Side-chain edits in a minibinder against spermidine N(1)-acetyltransferase

A proline on one of the target's strands sat in the middle of this site, with a phenylalanine, a glutamate and a histidine from the binder gathered against it. The target was bacterial spermidine N(1)-acetyltransferase, and the binder was a helical miniprotein of 78 residues. Every structure and outcome here reflects how a prediction model saw the interface, and none was measured in a lab.

Target sequence: MINLRPLNQDDLPIIMAWPPYAGDMEQMDYALRQDGWLAQYMDKPATHLFSAESDGELCAFTLLIETAPGEAELRIAIRGDRTGKGLGGEIMRQTLRTGFVAFKFDRIHLIVRKNNIRGIKLYQRLGFTERGELSKMIQGAMVDFYCMDLHKEDLVR

Starting binder sequence: SPSKEELRGEFERLVEAAMRSNEAGKAAFAEFRRKYEGRLSDDYLFAVEHNTASIQRAAARGKVDEDAIRRLYALLDQ

Predicted starting complex, target first:
Amino acid sequence: MINLRPLNQDDLPIIMAWPPYAGDMEQMDYALRQDGWLAQYMDKPATHLFSAESDGELCAFTLLIETAPGEAELRIAIRGDRTGKGLGGEIMRQTLRTGFVAFKFDRIHLIVRKNNIRGIKLYQRLGFTERGELSKMIQGAMVDFYCMDLHKEDLVR
Amino acid sequence: SPSKEELRGEFERLVEAAMRSNEAGKAAFAEFRRKYEGRLSDDYLFAVEHNTASIQRAAARGKVDEDAIRRLYALLDQ
Repeated sequence: MINLRPLNQDDLPIIMAWPPYAGDMEQMDYALRQDGWLAQYMDKPATHLFSAESDGELCAFTLLIETAPGEAELRIAIRGDRTGKGLGGEIMRQTLRTGFVAFKFDRIHLIVRKNNIRGIKLYQRLGFTERGELSKMIQGAMVDFYCMDLHKEDLVR
Repeated sequence: SPSKEELRGEFERLVEAAMRSNEAGKAAFAEFRRKYEGRLSDDYLFAVEHNTASIQRAAARGKVDEDAIRRLYALLDQ
């Protein structure tokens, strides 16, 4: 059972102590560390931070970063030993509901690595549609992404 | 439904507690939730918790999250 709640100060040392991602996911490790997403966005206006618990255990955090009126970028980080266990769908659904209902966004968008087939299929099942592509230099390597978005009325339950 | 004046007083208490410490802020919100569960919507309670958690995180770093304070008090107009 997934419970999405606002990110609390007590979550920070727990998240920072999460084990490093390994293998293909190693590029995601930067999101968890001292210079990662939480450090980058903790004080930023128009940024909303959430923690996800699975049966009372902190297993993920998500961000909704306002990018334009009515629009937000979604980011998600699941603890490395909890990935691939079917948690992403419900964490995403609860984050999206919060964005569309509580914050009244009309459009939520994200980028996803082209080789993250499981992630792409999950986002498509939730109603996200590919809108473009981009490449970023991450840790000395070019990484190719799909840009995907979801409008409020298209969210699949 | 609670009056705007009643909720303003509650929000002042929540902000003061969040600015004091994370433990005080969490306890103050837990009390707020117990008092208003069933009287305010779950979405409203979530918004109160969200903004007070943001206030506390900034306070733990010696800062004032003015946007979160503003968003909290804006809930009085809903």

Binder helix 3 made most of the starting contacts, running past that proline, P6, from target R97 at one end to target M42 and D43 at the other. Helix 2 met target N8, Q9 and D10. Each trial was made on, and compared with, the best design so far, which I call the working design.

Trial 1 made the edit R57Y in helix 3, where the arginine hydrogen-bonded to the backbone of target L7 and lay against L7, Q9 and M42. The variant was predicted to bind the target far worse. It could not be placed on the target with confidence, so there were no new contacts to read. A rigid ring may have been unable to follow the path of a long, flexible side chain.

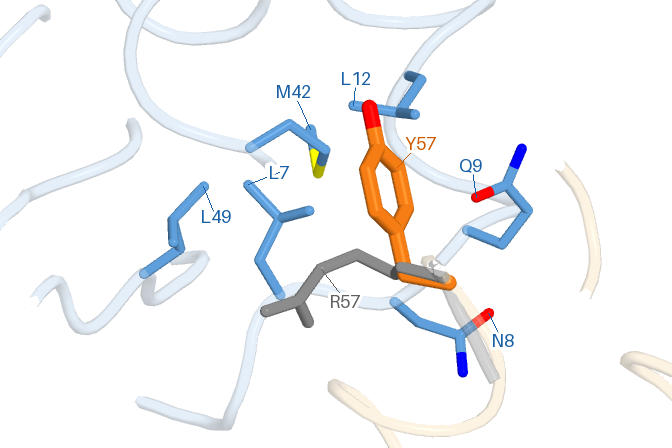
R57Y laid onto the earlier design's pose near target L7, Q9 and M42, with the old side chain gray, the new one orange and target residues blue. Only one of the repeated predictions is pictured each time, with dashes for its possible hydrogen bonds; some don't hold up in repeat predictions, and the text doesn't count them.

Trial 2 made D65N, at a binder loop aspartate with no steady target contact. For the binder carrying it, predicted association was strongly favored, and this became the working design. N65 only grazed target K44 and P45, but binder R57 gained a hydrogen bond to the M42 backbone, A58 met target D43, and D67 met P45. Removing a negative charge may have let this region settle nearer the target loop bearing D43.

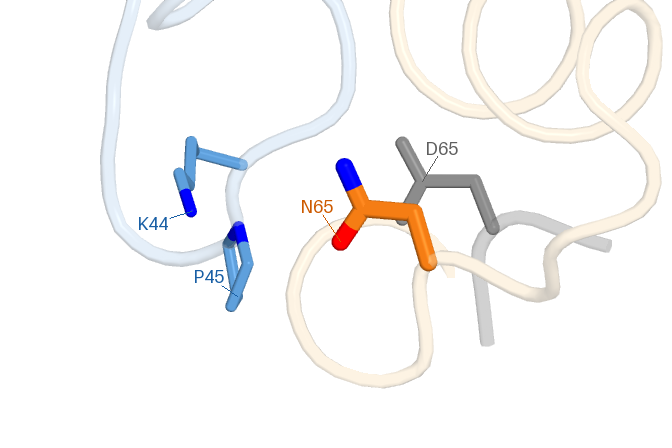
D65N beside target K44 and P45.

Trial 3 introduced E49R in helix 3, where the glutamate rested on target P6. Under this edit, the modelled interface became much weaker. The arginine still touched P6 but also lay against target R5, putting two positive charges close together. Repulsion probably replaced a favorable charge pairing.

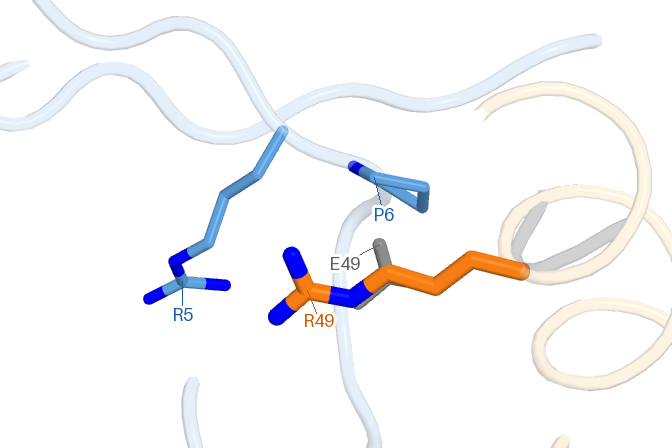
E49R with target R5 and P6.

Trial 4 tested E16A in helix 1, where the glutamate had no lasting contact with the target. This variant was expected to bind about as well as the working design, and it was not kept. The alanine made no steady contact either, which suggested that the position had little bearing on the interface.

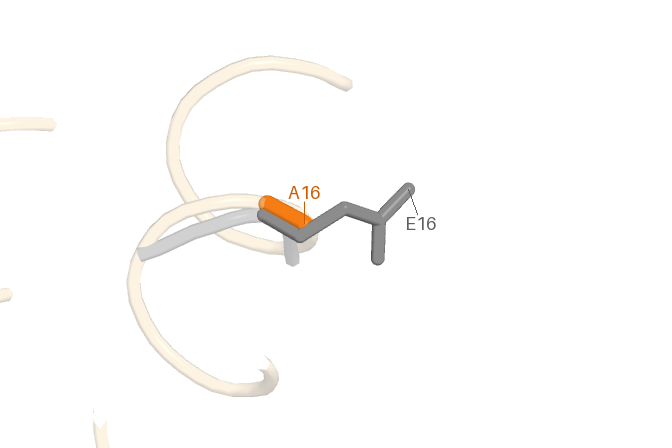
E16A, with no target residue near enough to draw.

Trial 5 made A53I, enlarging a helix 3 alanine that brushed target P6 and L7. Computed association was on par with the working design, so the alanine stayed. The isoleucine sat more fully on P6, while binder K26 lost its contact with target N8. The gain and loss may have cancelled.

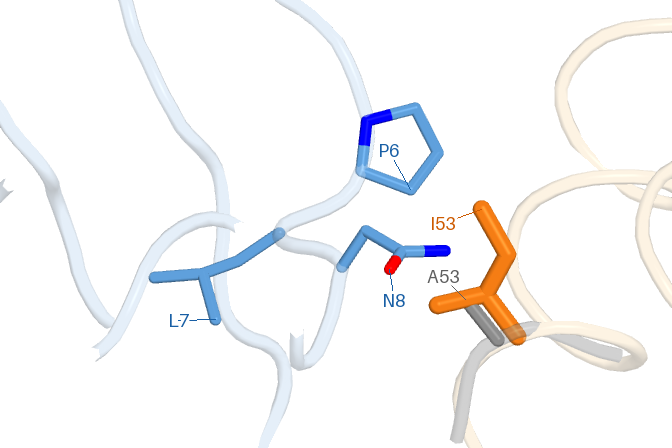
A53I near target P6, L7 and N8.

Trial 6 introduced Q56M at a helix 3 glutamine that just reached target Q9. The predicted interface became weaker, and the edit was dropped. Methionine only skimmed target N8. Binder A60 gained contact with Q9, but N22, K26 and A58 lost their packing against target Q9, N8 and D43, respectively. The greasier side chain seemingly found too little surface to repay those losses.

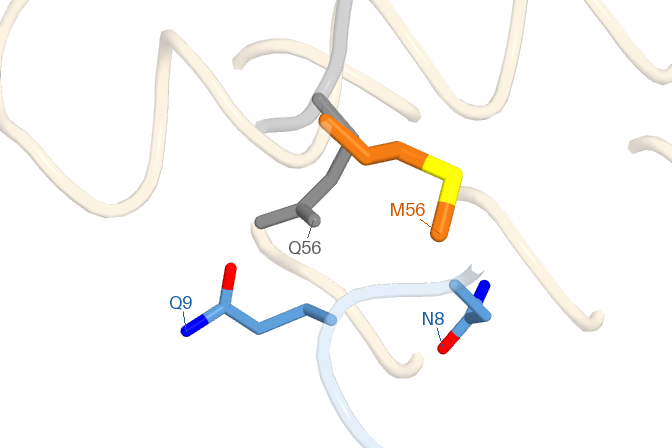
Q56M alongside target N8 and Q9.

Trial 7 made R61Y near the end of helix 3, where the arginine lay against target M42 and D43 and formed a salt bridge with the latter. The variant was predicted to bind far worse. Tyrosine touched both residues without the salt bridge. Binder N65 gained contact with target P45, but A58 left target D43, and D67 lost both P45 and a hydrogen bond to the A46 backbone. I suspect the bulky ring disturbed the fit along this loop, so charge need not have been the cause.

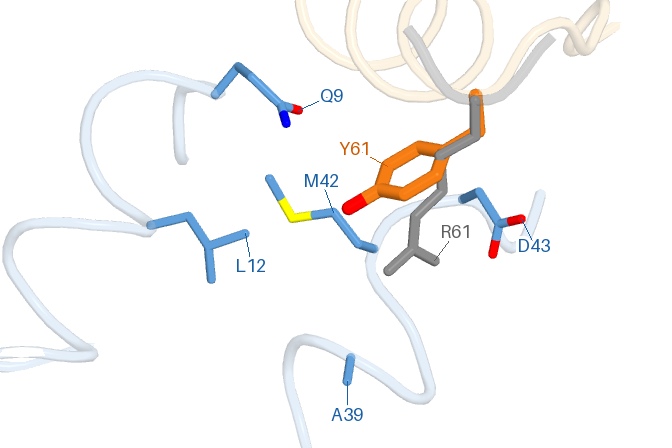
R61Y among target Q9, M42 and D43.

Trial 8 tested F46Y in helix 3, where the phenylalanine nestled among target R5, P6, F50 and T98. Modelled association was strongly disfavored relative to the working design. Tyrosine kept the same neighbors, although binder N22 and A58 lost their packing against target Q9 and D43. The added hydroxyl was probably hard to accommodate, since burying a polar group without a partner is costly.

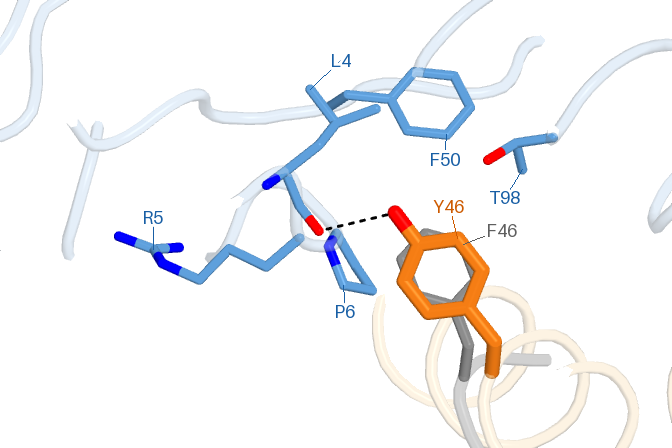
F46Y against target R5, P6, F50 and T98.

Trial 9 made F46V, replacing that same ring between target R5, P6, F50 and T98. Under this edit, the computed interface became much weaker. No reliable binding arrangement emerged. Valine is hydrophobic, but it was presumably too short to cover the surface that phenylalanine had spanned.

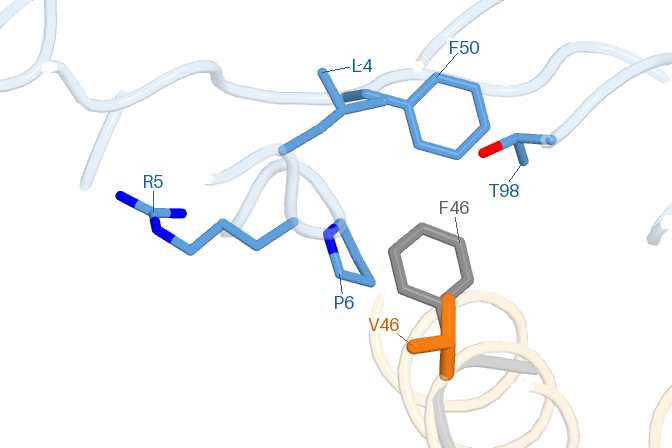
F46V laid onto the earlier design's pose, with target R5, P6, F50 and T98.

Trial 10 introduced R57Q. In the working design, the arginine hydrogen-bonded to the backbones of target L7 and M42 and leaned on M42 and L49. The variant was expected to bind far worse. Glutamine retained the L7 bond and the M42 packing but lost the rest, and binder N22 and K26 lost contacts around target N8 and Q9. A shorter, polar side chain may have filled this space too poorly.

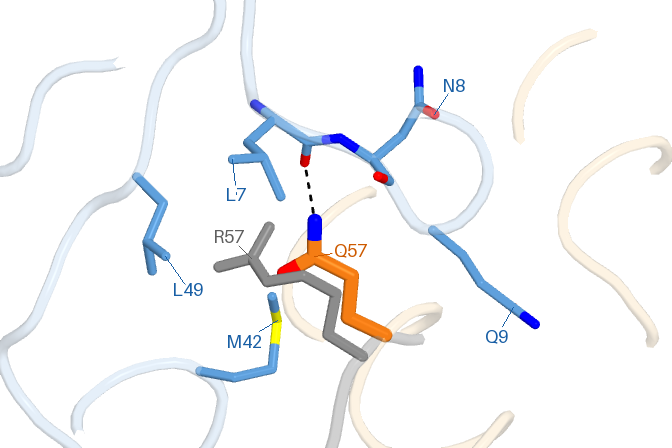
R57Q near target L7, M42 and L49.

Trial 11 made K26H in helix 2, where the lysine lay against target N8 and formed a salt bridge with D10. For this binder, predicted association was heavily disfavored. Histidine still touched N8 but made no salt bridge, and binder N22 lost its hydrogen bond to N8. Being shorter and mostly neutral, histidine was probably a poor partner for D10.

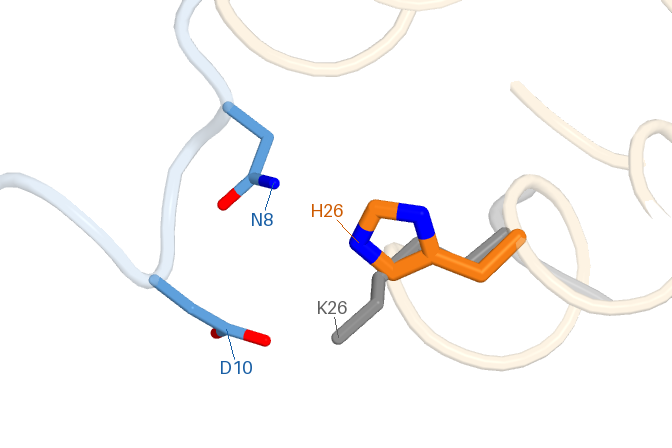
K26H with target N8 and D10.

Trial 12 tested E49I, again replacing the glutamate that rested on target P6. The modelled interface became far weaker. Isoleucine kept that contact, and the binder gained packing against target L4, P6 and V101, while its A58 and R61 lost target D43 and M42, respectively. These contacts did not clearly explain the result. Together with E49R, it suggested that a negative charge near target R5 mattered even without a direct salt bridge.

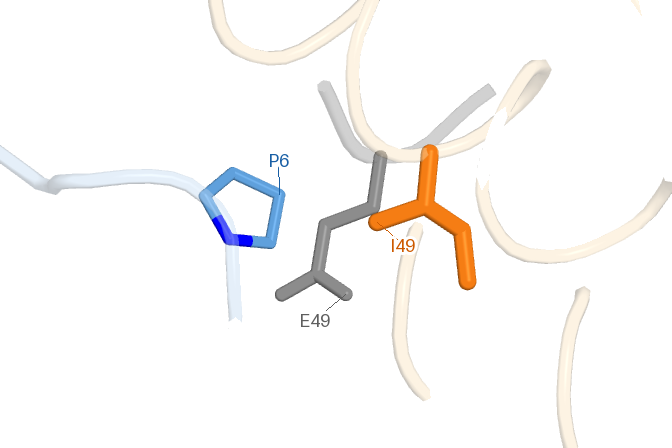
E49I beside target P6.

Trial 13 made K26M, at the lysine that touched target N8 and paired with D10. This variant was predicted to bind much worse. Methionine preserved the N8 contact but not the salt bridge, and helix 3 gained packing at target Q9 while losing some at target D43. Since methionine approaches lysine in length, the missing charge was the likeliest explanation for both replacements.

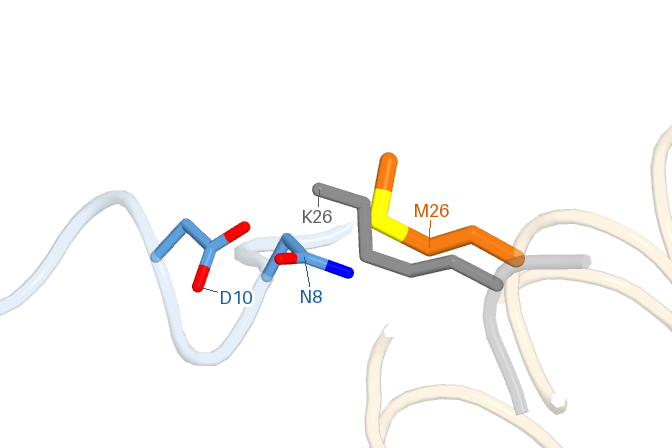
K26M next to target N8 and D10.

Trial 14 introduced G25A, at a helix 2 glycine with no steady target contact. Computed association was favored over the working design, and the edit was carried forward with D65N. Alanine made no steady contact itself, though binder R57 gained packing against target Q9. The benefit was probably indirect: alanine favors a helix more than glycine does and may have steadied the segment bearing N22 and K26.

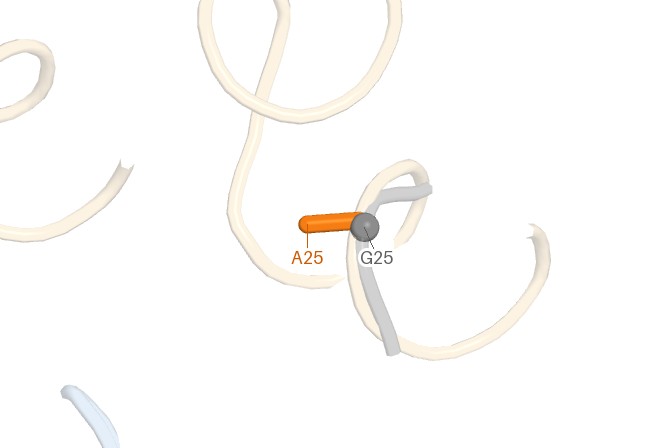
G25A, with no target residue close enough to be shown.

Trial 15 made A60L in helix 3, where the alanine lightly touched target Q9. The predicted interface became neither stronger nor weaker, and the edit was not retained. Leucine pressed against Q9, but binder N22 lost that residue and R57 lost its packing on target M42. The larger side chain appeared simply to redistribute contacts.

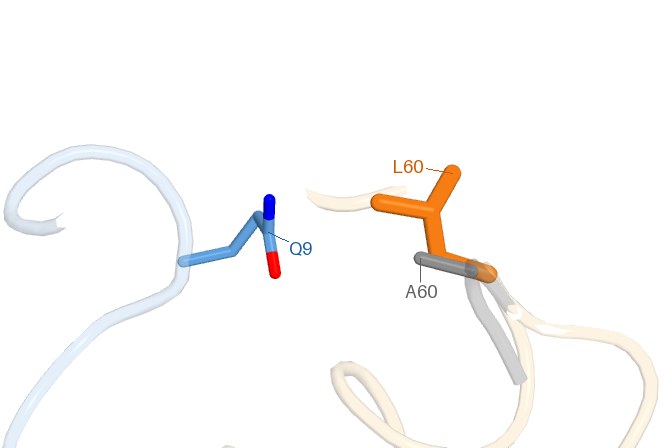
A60L beside target Q9.

Trial 16 tested A47L, at a helix 3 alanine with no consistent target contact. The variant was predicted to bind better and became the working design. Leucine reached target A102 and F103, and the binder's own D43 also met A102. Farther along, binder R57 lost packing against target M42 and L49, as did K63 against target D43. Covering the hydrophobic patch on the target helix probably outweighed those losses.

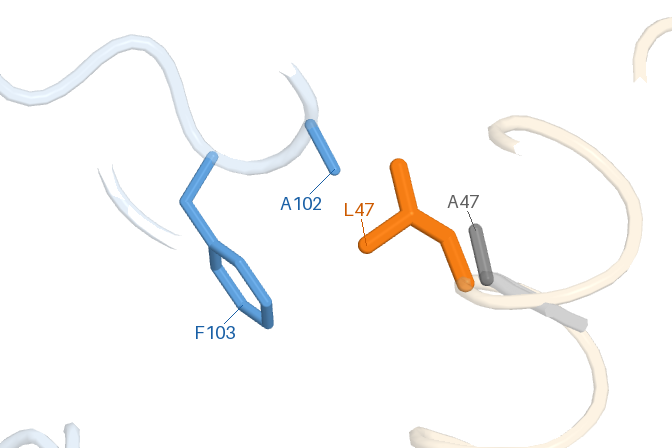
A47L with target A102 and F103.

Trial 17 made R57M. By then the arginine lay along target L7 and Q9 and still hydrogen-bonded to the L7 and M42 backbones. Modelled association was on par with the working design, which kept its arginine. Methionine made neither bond but stretched across target L7, N8 and Q9, while N8 gained contact with binder A53 and lost it with N22 and K26. Length and flexibility may therefore have mattered more than charge, although tyrosine and glutamine had been tested in earlier backgrounds.

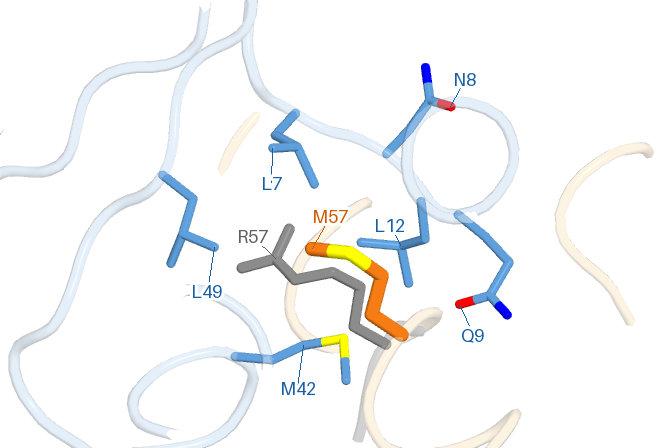
R57M among target L7, N8, Q9 and M42.

Trial 18 repeated F46V, now with A25 and L47 in the binder and the phenylalanine still seated on target R5, P6, F50 and T98. The computed interface became weaker, so F46 stayed. Valine merely grazed target T98 and A102, and binder H50 lost its hydrogen bond to target H48. The penalty was smaller than before, perhaps because the intervening edits supported the interface, but valine still seemed too small.

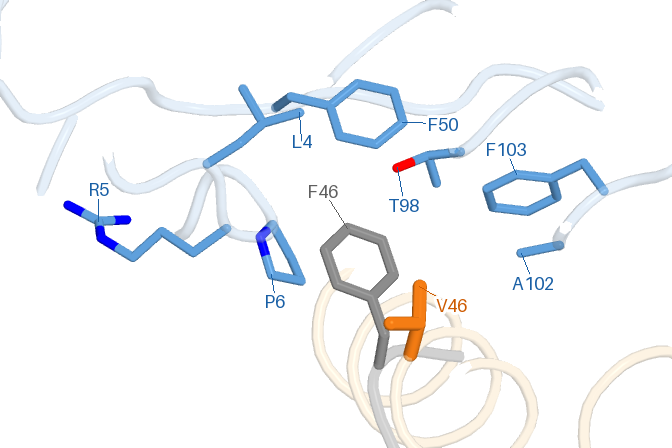
F46V near target P6, F50, T98 and A102.

Trial 19 introduced R61Q, where the arginine now hydrogen-bonded to target Q9 and rested on target M42 and D43. The variant was expected to bind about the same and was not adopted. Glutamine kept only the M42 contact, and binder L47 lost target A102. This tolerance suggested that the earlier tyrosine had suffered more from its shape than from its lack of charge, though the background had changed here too.

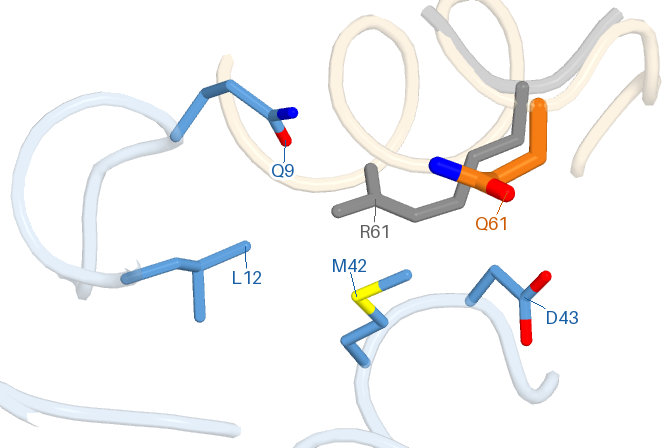
R61Q with target Q9, M42 and D43.

The best design overall was G25A/A47L/D65N, predicted to bind far better than the start and modelled with a confident interface.

Final binder sequence: SPSKEELRGEFERLVEAAMRSNEAAKAAFAEFRRKYEGRLSDDYLFLVEHNTASIQRAAARGKVNEDAIRRLYALLDQ

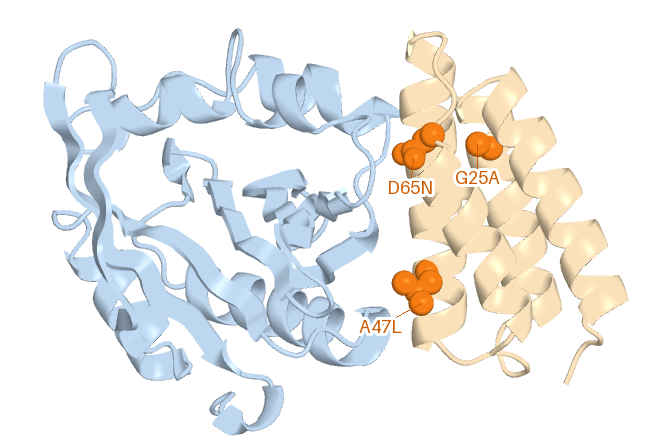
The whole final complex, with the target pale blue, the binder pale orange and the side chains of G25A/A47L/D65N as orange spheres.

For this target, the predictions favored a hydrophobic center on binder helix 3, with phenylalanine at 46 against target R5, P6, F50 and T98, and leucine at 47 against A102 and F103. Around it they favored glutamate at 49 near target R5, lysine at 26 paired with target D10, and a long, flexible side chain at 57, either arginine or methionine. Position 61 accepted arginine or glutamine. Alanine at 25 and neutral asparagine at 65 helped despite little or no direct contact.

Several binder residues contributed to the final model but were never varied. N22 hydrogen-bonded to target N8 and D10, H50 to target H48, and D67 to the backbone of target A46. Binder D43, K63 and R71 formed salt bridges with target R97, D43 and E66, respectively.

The predictions disfavored tyrosine at binder positions 46, 57 and 61, valine at 46, glutamine at 57, methionine at 56, and giving up the original charge at 26 or 49. Larger hydrophobic side chains at 53 and 60 brought no predicted gain, and the added bulk that paid off at the interface was at 47, facing the nonpolar patch on the target helix.